The target, a VRR-NUC domain-containing protein from Spirochaetales: MNALRDVPESEVVREVKEVIRITGLKLQRINTGSFAIGEGRAKRFVKTAEAGTLDFEGYDNFGRFLAIECKRPVGGRLSDAQAARIGDINRKGGVAFVVISGNEALEKLREAGCI

The starting design, an 83-residue minibinder: MSADYDMDAAFEKVRPSLTPAELRFFLLARLIRKARSRERREYYYDLLRRVARENPISEVIRRIVRKGLKAARARRRAREAAQ

The predicted pose of the binder on its target:
Amino acid sequence: MNALRDVPESEVVREVKEVIRITGLKLQRINTGSFAIGEGRAKRFVKTAEAGTLDFEGYDNFGRFLAIECKRPVGGRLSDAQAARIGDINRKGGVAFVVISGNEALEKLREAGCI
Amino acid sequence: MSADYDMDAAFEKVRPSLTPAELRFFLLARLIRKARSRERREYYYDLLRRVARENPISEVIRRIVRKGLKAARARRRAREAAQ
Repeated sequence: MNALRDVPESEVVREVKEVIRITGLKLQRINTGSFAIGEGRAKRFVKTAEAGTLDFEGYDNFGRFLAIECKRPVGGRLSDAQAARIGDINRKGGVAFVVISGNEALEKLREAGCI
Repeated sequence: MSADYDMDAAFEKVRPSLTPAELRFFLLARLIRKARSRERREYYYDLLRRVARENPISEVIRRIVRKGLKAARARRRAREAAQ
């Protein structure tokens, strides 16, 4: 399985975007980092999303909350906040999971009945 | 026609009639096109061939994917030749 060797997380994200496009699911890519406003001593950082927010969040065709986190196949790790959010979503009747490929995303969506 | 073929436009015309297996078949074609390494492309090609062996895949979507992947190969080769 040489294709599962180290690829950047950004490639996994691009693959999941393709899955979302072809399935038509209502998921939005979430910017989970921060960015600077201003220059020099006036510089400020704006948090773009709550800690633990996953890369893609939205709902499935039945209105269940749906969230997908992308990780690189080699060495990718969930933060404690991400792991807690995934657990909380699943416990409350939503669907949340981590993937290392677009193919895995499609498989998990089908298994959960989201498509 | 080859390098200019628009696989996505063709897919949209037939999307309502596709089975789950045919949708997976098309997804794998898109992943092959987007892959940044030979190794990742080969992995998805292997999966694509497996889906086609194990499921009925209509000639319509097979032709769309074949033409689309040929176009993607031609575009990739042109980019590499220009570097």

The site lay mainly on two helical stretches of the target. One carried acidic Glu11, Glu15 and Glu18 ahead of nonpolar Val19 and Ile22, and the other presented Asn103, Leu106, Glu107 and Arg110. All structures and binding effects here were computed, not measured. Each mutant was built on the current lead, initially the starting design.

The first mutant was p.Leu27Lys + p.Arg36Lys. Binder Leu27, in helix 2, nestled among target Glu18, Val19, Ile22 and Leu106, while loop residue Arg36 touched target Glu11 and Arg14. Predicted binding showed a large loss relative to the current lead. No reliable pose emerged, possibly because Lys27 brought a charge into a largely nonpolar pocket.

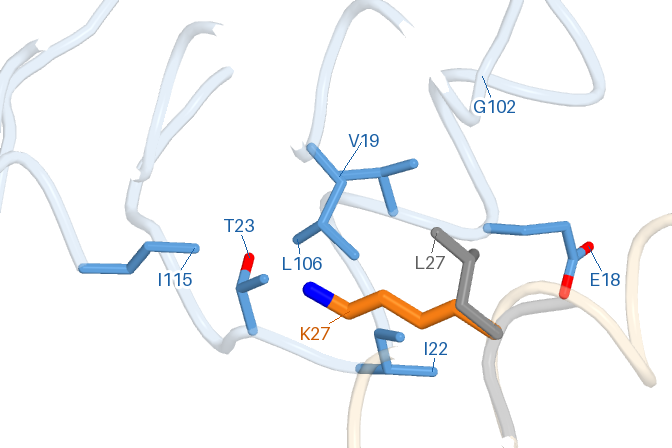
Mutation p.Leu27Lys overlaid on the earlier pose near target Val19, Ile22 and Leu106, with the old side chain gray, the new one orange and target residues blue. Only one of the repeated predictions is pictured each time, with dashes for its possible hydrogen bonds; the text counts only contacts that most of the models share.

Next came p.Leu27Lys + p.Arg40Leu. Binder Arg40, in helix 3, touched target Val7, formed a salt bridge with Glu15 and hydrogen-bonded to the Ile100 backbone. The pair shifted modelled binding sharply downward. The binder could not be placed confidently, and either mutation could have been responsible.

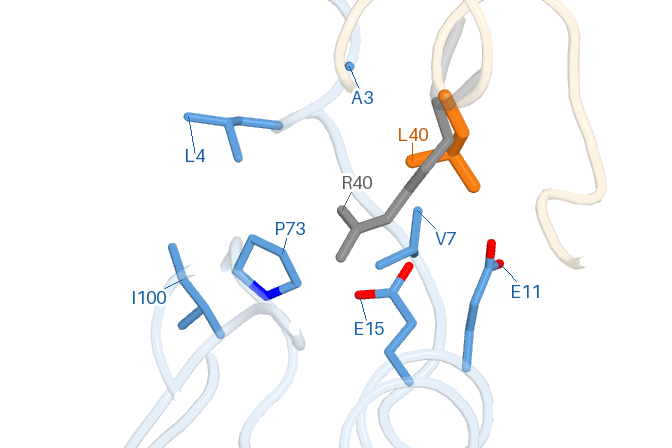
Mutation p.Arg40Leu overlaid on the earlier pose near target Val7, Glu15 and Ile100.

On its own, p.Arg40Glu reversed the charge facing target Glu15. The prediction: a severe regression from the current lead. Again there was no dependable pose, plausibly because this acidic patch repelled another carboxylate.

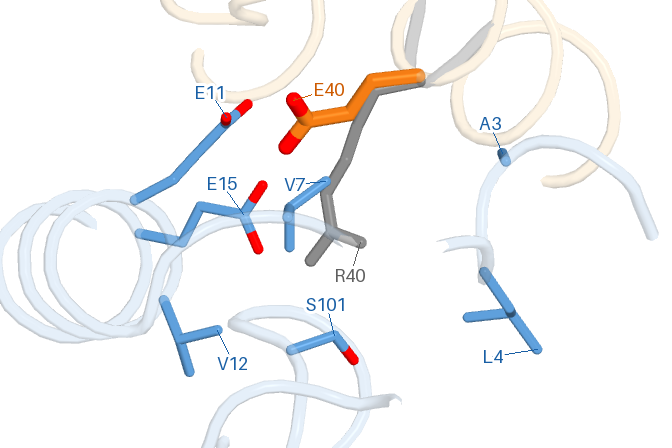
Mutation p.Arg40Glu overlaid on the earlier pose near target Glu11 and Glu15.

In helix 2, p.Arg24Asn replaced an arginine that hydrogen-bonded to target Asn103, touched Leu106 and paired with Glu107, close to positively charged Arg110. The computed result was rough parity with the current lead. Asn24 kept only the Leu106 contact, and the backbone of binder Pro20 gained a hydrogen bond to Arg110. Reduced repulsion may have offset the lost polar contacts.

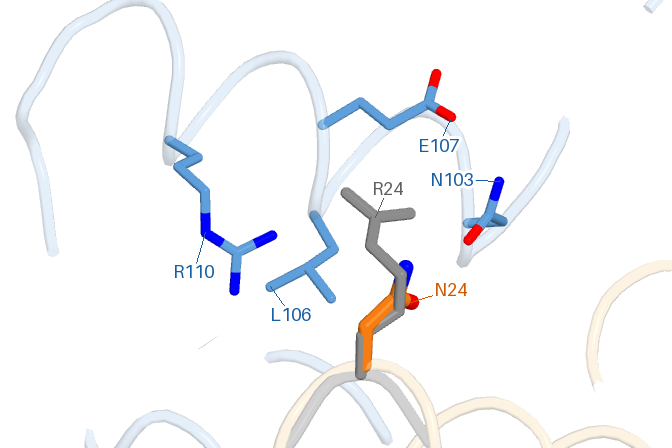
Mutation p.Arg24Asn beside target Asn103, Leu106, Glu107 and Arg110.

With p.Arg24Gln, a longer amide replaced that same arginine. This shifted predicted binding strongly upward, and the mutant became the current lead. Gln24 hydrogen-bonded to target Asn103 and Glu107 while touching Leu106, and binder Pro20 settled against target Arg110. Glutamine seemed to supply the reach that asparagine lacked without arginine's charge.

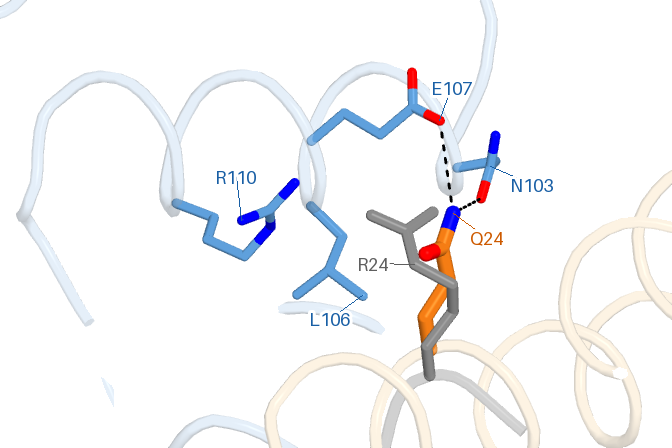
Mutation p.Arg24Gln beside target Asn103, Leu106, Glu107 and Arg110.

Mutation p.Ser37Thr altered a loop residue with no lasting target contact. The modelled outcome: a regression. Thr37 made no lasting contact either, although binder Leu31 now touched target Asn103 and binder Arg36 touched target Arg14. These contacts did not explain the decline.

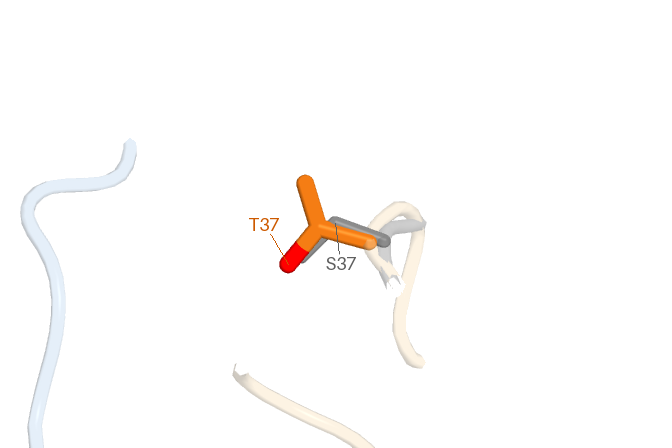
Mutation p.Ser37Thr, with no target residue near enough to draw.

In p.Leu28Phe, a ring replaced a helix 2 leucine resting on target Asn103. The result was a loss in predicted binding. Phe28 still touched Asn103, but other contacts disappeared, including the hydrogen bond from binder Gln24 to target Glu107. The extra bulk may have nudged the helix.

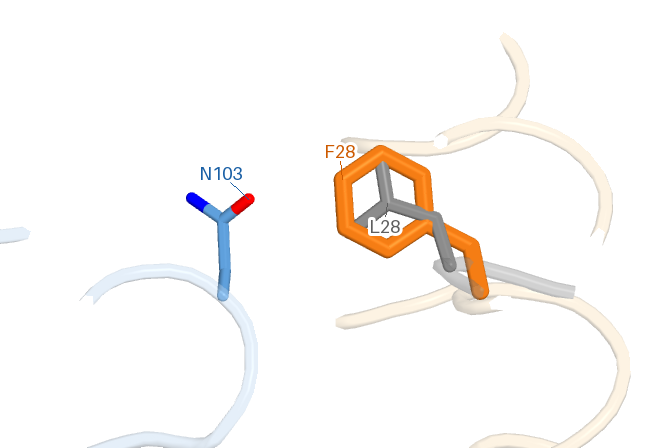
Mutation p.Leu28Phe beside target Asn103.

The mutant p.Phe26Tyr + p.Leu31Lys changed two helix 2 residues: Phe26 lay against target Ile22, and Leu31 against target Glu15, Glu18 and Gly102. Together they moved computed binding far below the current lead. The pose shifted, with Tyr26 leaving Ile22 and Lys31 forming salt bridges to target Glu11 and Glu15. New charge pairs apparently could not make up for the disturbed packing.

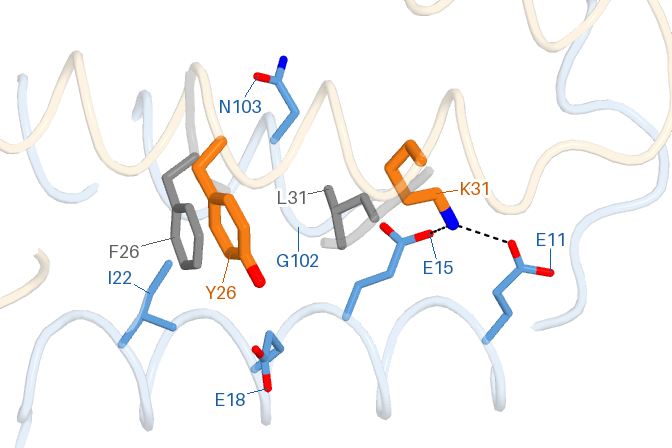
Mutations p.Phe26Tyr + p.Leu31Lys near target Glu11, Glu15, Glu18 and Ile22.

Mutation p.Leu27Gln put a neutral, polar side chain where leucine met target Val19, Ile22 and Leu106. The prediction: a steep regression, with no trustworthy pose. As Leu27 alone had changed, this suggested that the pocket needed a hydrophobic occupant, and that avoiding charge was not enough.

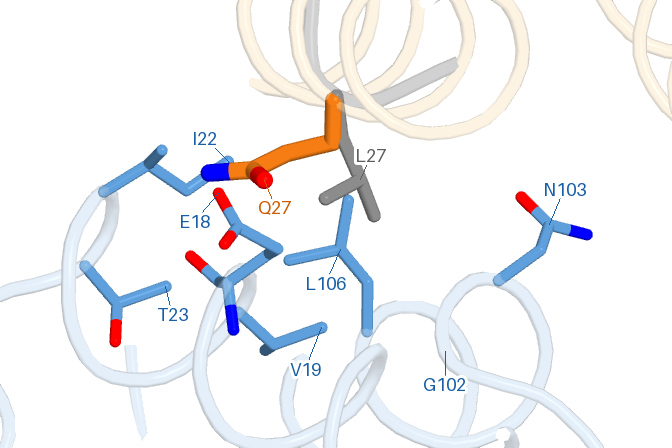
Mutation p.Leu27Gln overlaid on the earlier pose near target Val19, Ile22 and Leu106.

Then p.Gln24Glu exchanged the amide bonded to target Asn103 and Glu107 for a similarly shaped acid. Modelled binding suffered a large loss. Glu24 gained a salt bridge to target Arg110 but lost both hydrogen bonds. A carboxylate cannot donate such bonds, and this one probably repelled Glu107 too.

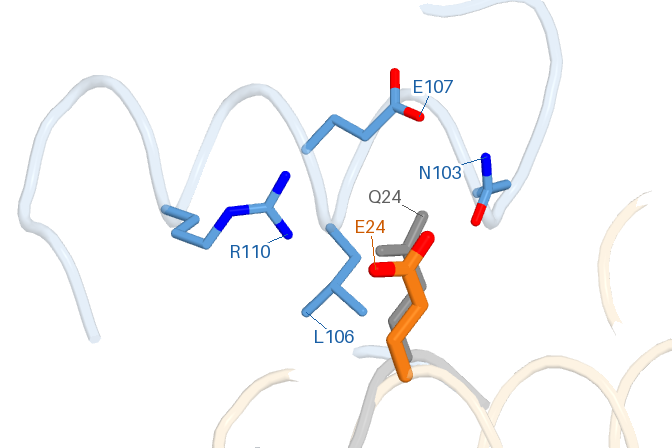
Mutation p.Gln24Glu beside target Asn103, Glu107 and Arg110.

The mutant p.Gln24Arg + p.Ser37Thr replaced the same hydrogen-bonding glutamine along with the noncontacting loop serine. It pushed predicted binding down sharply. Arg24 paired with target Glu107 but again sat near Arg110, which lost its contact with binder Pro20. This agreed with the earlier single mutants, which had favored glutamine and serine at these positions.

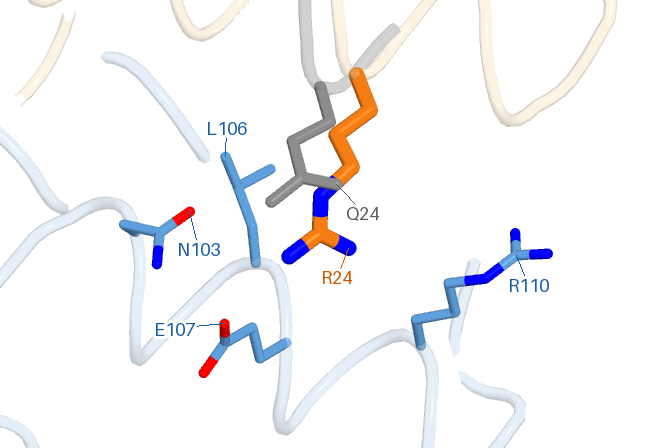
Mutation p.Gln24Arg beside target Leu106, Glu107 and Arg110.

Next was p.Arg15Glu + p.Arg40Lys. Binder Arg15, in helix 1, touched target Ile22 and hydrogen-bonded to its backbone, while binder Arg40 engaged target Leu4, Val7, Glu15 and Ile100. The computed verdict: a major regression. The new glutamate only grazed the target, and Lys40 paired with target Glu11 instead. Both anchors seemed loosened, though their shares could not be separated.

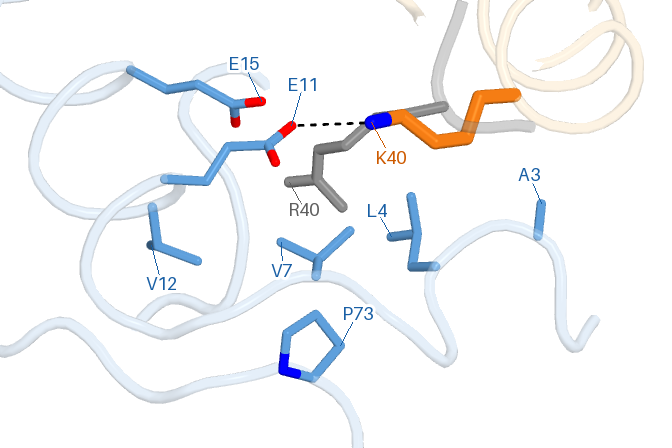
Mutation p.Arg40Lys near target Val7, Glu11 and Glu15.

In p.Ala10Glu + p.Pro20Phe, the helix 1 alanine had no stable target contact, and the helix 2 proline rested on target Arg110. Predicted binding showed a gain, so both mutations joined Gln24 in the current lead. Glu10 stayed off the interface, while Phe20 spread over target Leu106, Arg110 and Ile115. Broader packing was a plausible cause, but neither mutation was tested alone.

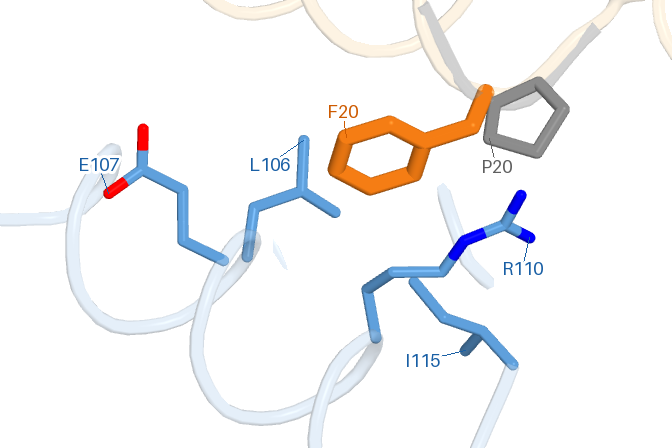
Mutation p.Pro20Phe beside target Leu106, Arg110 and Ile115.

The mutant p.Phe20Tyr + p.Arg36Gln added a hydroxyl to that ring and neutralized the loop arginine beside target Glu11 and Arg14. It left modelled binding about where it was, and the lead stood. Tyr20 kept the ring's contacts, and Gln36 kept the packing and backbone hydrogen bond to Glu11, which apparently did not require arginine.

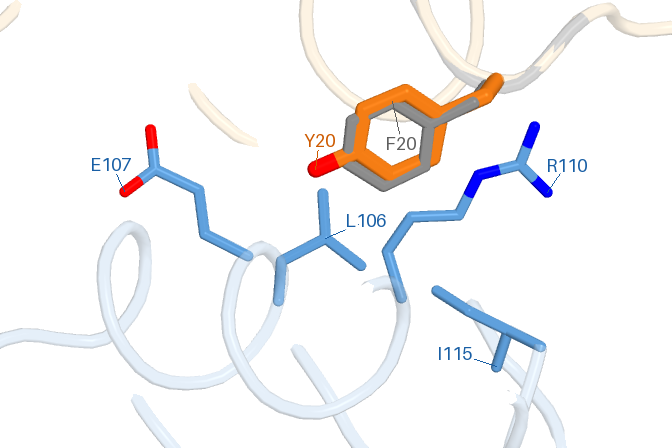
Mutation p.Phe20Tyr beside target Leu106, Arg110 and Ile115.

With p.Leu31Phe + p.Arg40Lys, the changes fell on the leucine touching target Glu15, Glu18 and Gly102 and the arginine engaging target Val7 and Glu15. The prediction: a regression. Lys40 bridged to target Glu11 and Glu15 but approached Arg14, Phe31 lost Glu18, and binder Arg36 let go of Glu11. Preserving charge and hydrophobicity seemed insufficient when shapes changed.

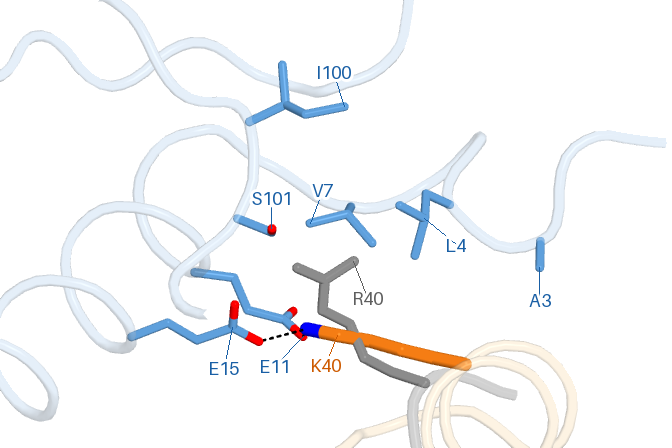
Mutation p.Arg40Lys near target Leu4, Val7, Glu11 and Glu15.

Mutation p.Gln24Gly removed the side chain linking target Asn103 and Glu107. The computed result was a loss relative to the current lead. Gly24 scarcely reached target Leu106, and the missing hydrogen bonds were a likely cause.

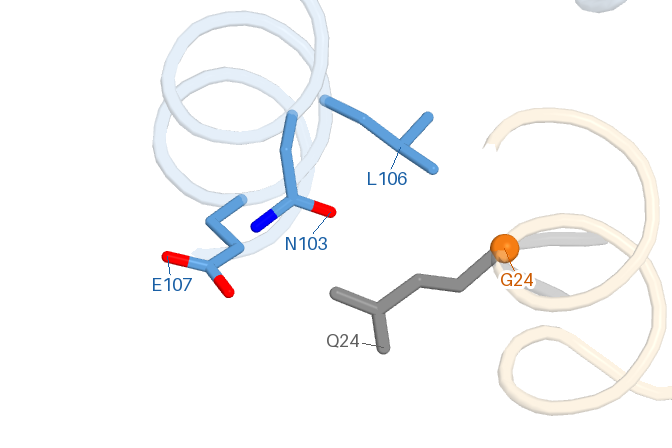
Mutation p.Gln24Gly beside target Asn103, Leu106 and Glu107.

Mutation p.Gln24Ala trimmed the same linking side chain to a methyl group. It lowered predicted binding. Ala24 merely brushed target Leu106. Because alanine suits helices, lost contacts seemed a better explanation than backbone flexibility for both small residues.

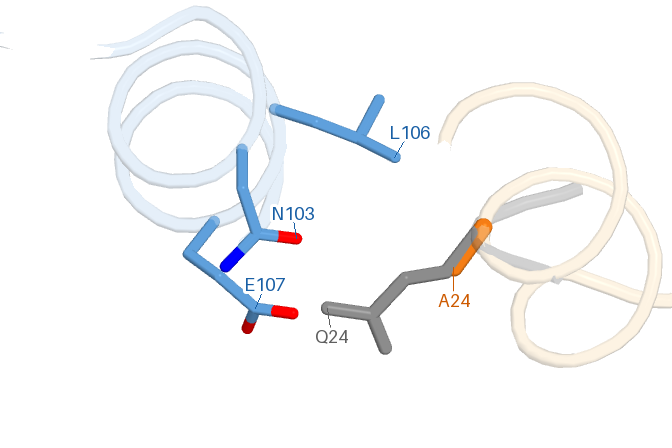
Mutation p.Gln24Ala beside target Asn103, Leu106 and Glu107.

In helix 3, p.Tyr44Lys replaced a tyrosine that lay against target Glu15 and hydrogen-bonded to it. The modelled outcome: essentially no change, so the lead stayed. Lys44 formed a salt bridge with Glu15, perhaps balancing losses such as binder Arg36's hold on target Glu11.

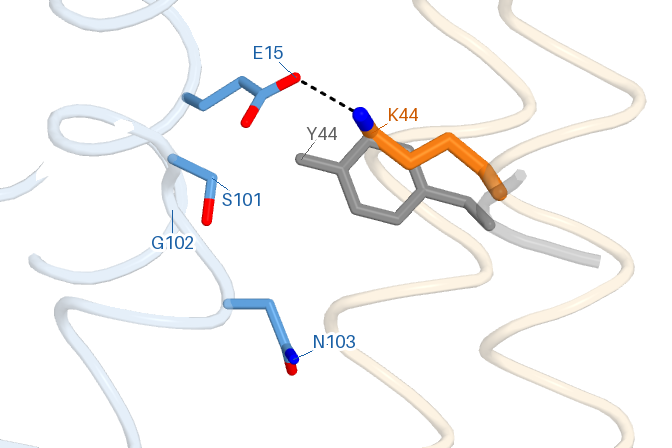
Mutation p.Tyr44Lys near target Glu15, Ser101, Gly102 and Asn103.

The best design carried p.Ala10Glu + p.Pro20Phe + p.Arg24Gln, with a confidently modelled interface and far better predicted binding than the start: MSADYDMDAEFEKVRPSLTFAELQFFLLARLIRKARSRERREYYYDLLRRVARENPISEVIRRIVRKGLKAARARRRAREAAQ

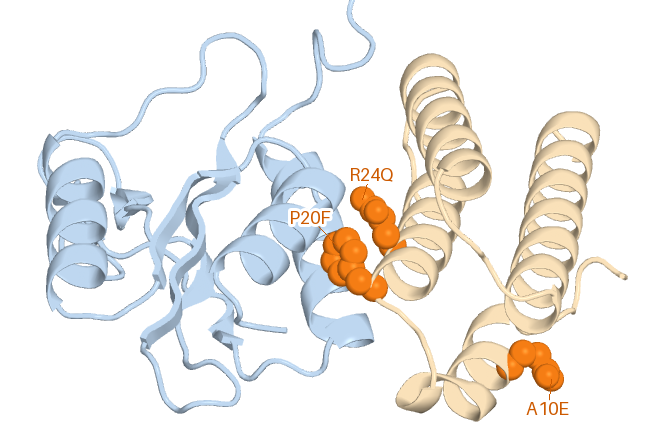
The final complex, with the target pale blue, the binder pale orange and the side chains from p.Ala10Glu + p.Pro20Phe + p.Arg24Gln as orange spheres.

Overall, the predictions favored a hydrophobic face on binder helix 2, with Leu27 against target Val19, Ile22 and Leu106, flanked by binder Leu23, Phe26, Leu28 and Leu31. Binder position 24 did best with glutamine, a neutral side chain long enough to hydrogen-bond to target Asn103 and Glu107. An aromatic ring at binder position 20 appeared useful for covering target Leu106, Arg110 and Ile115. Toward the acidic stretch, the predictions favored keeping binder Arg40, while position 44 accepted tyrosine or lysine. They argued against a polar residue at binder position 27, an acid at 40, a charged or short side chain at 24, phenylalanine at 28 and threonine at 37, and against trading established packing for extra salt bridges.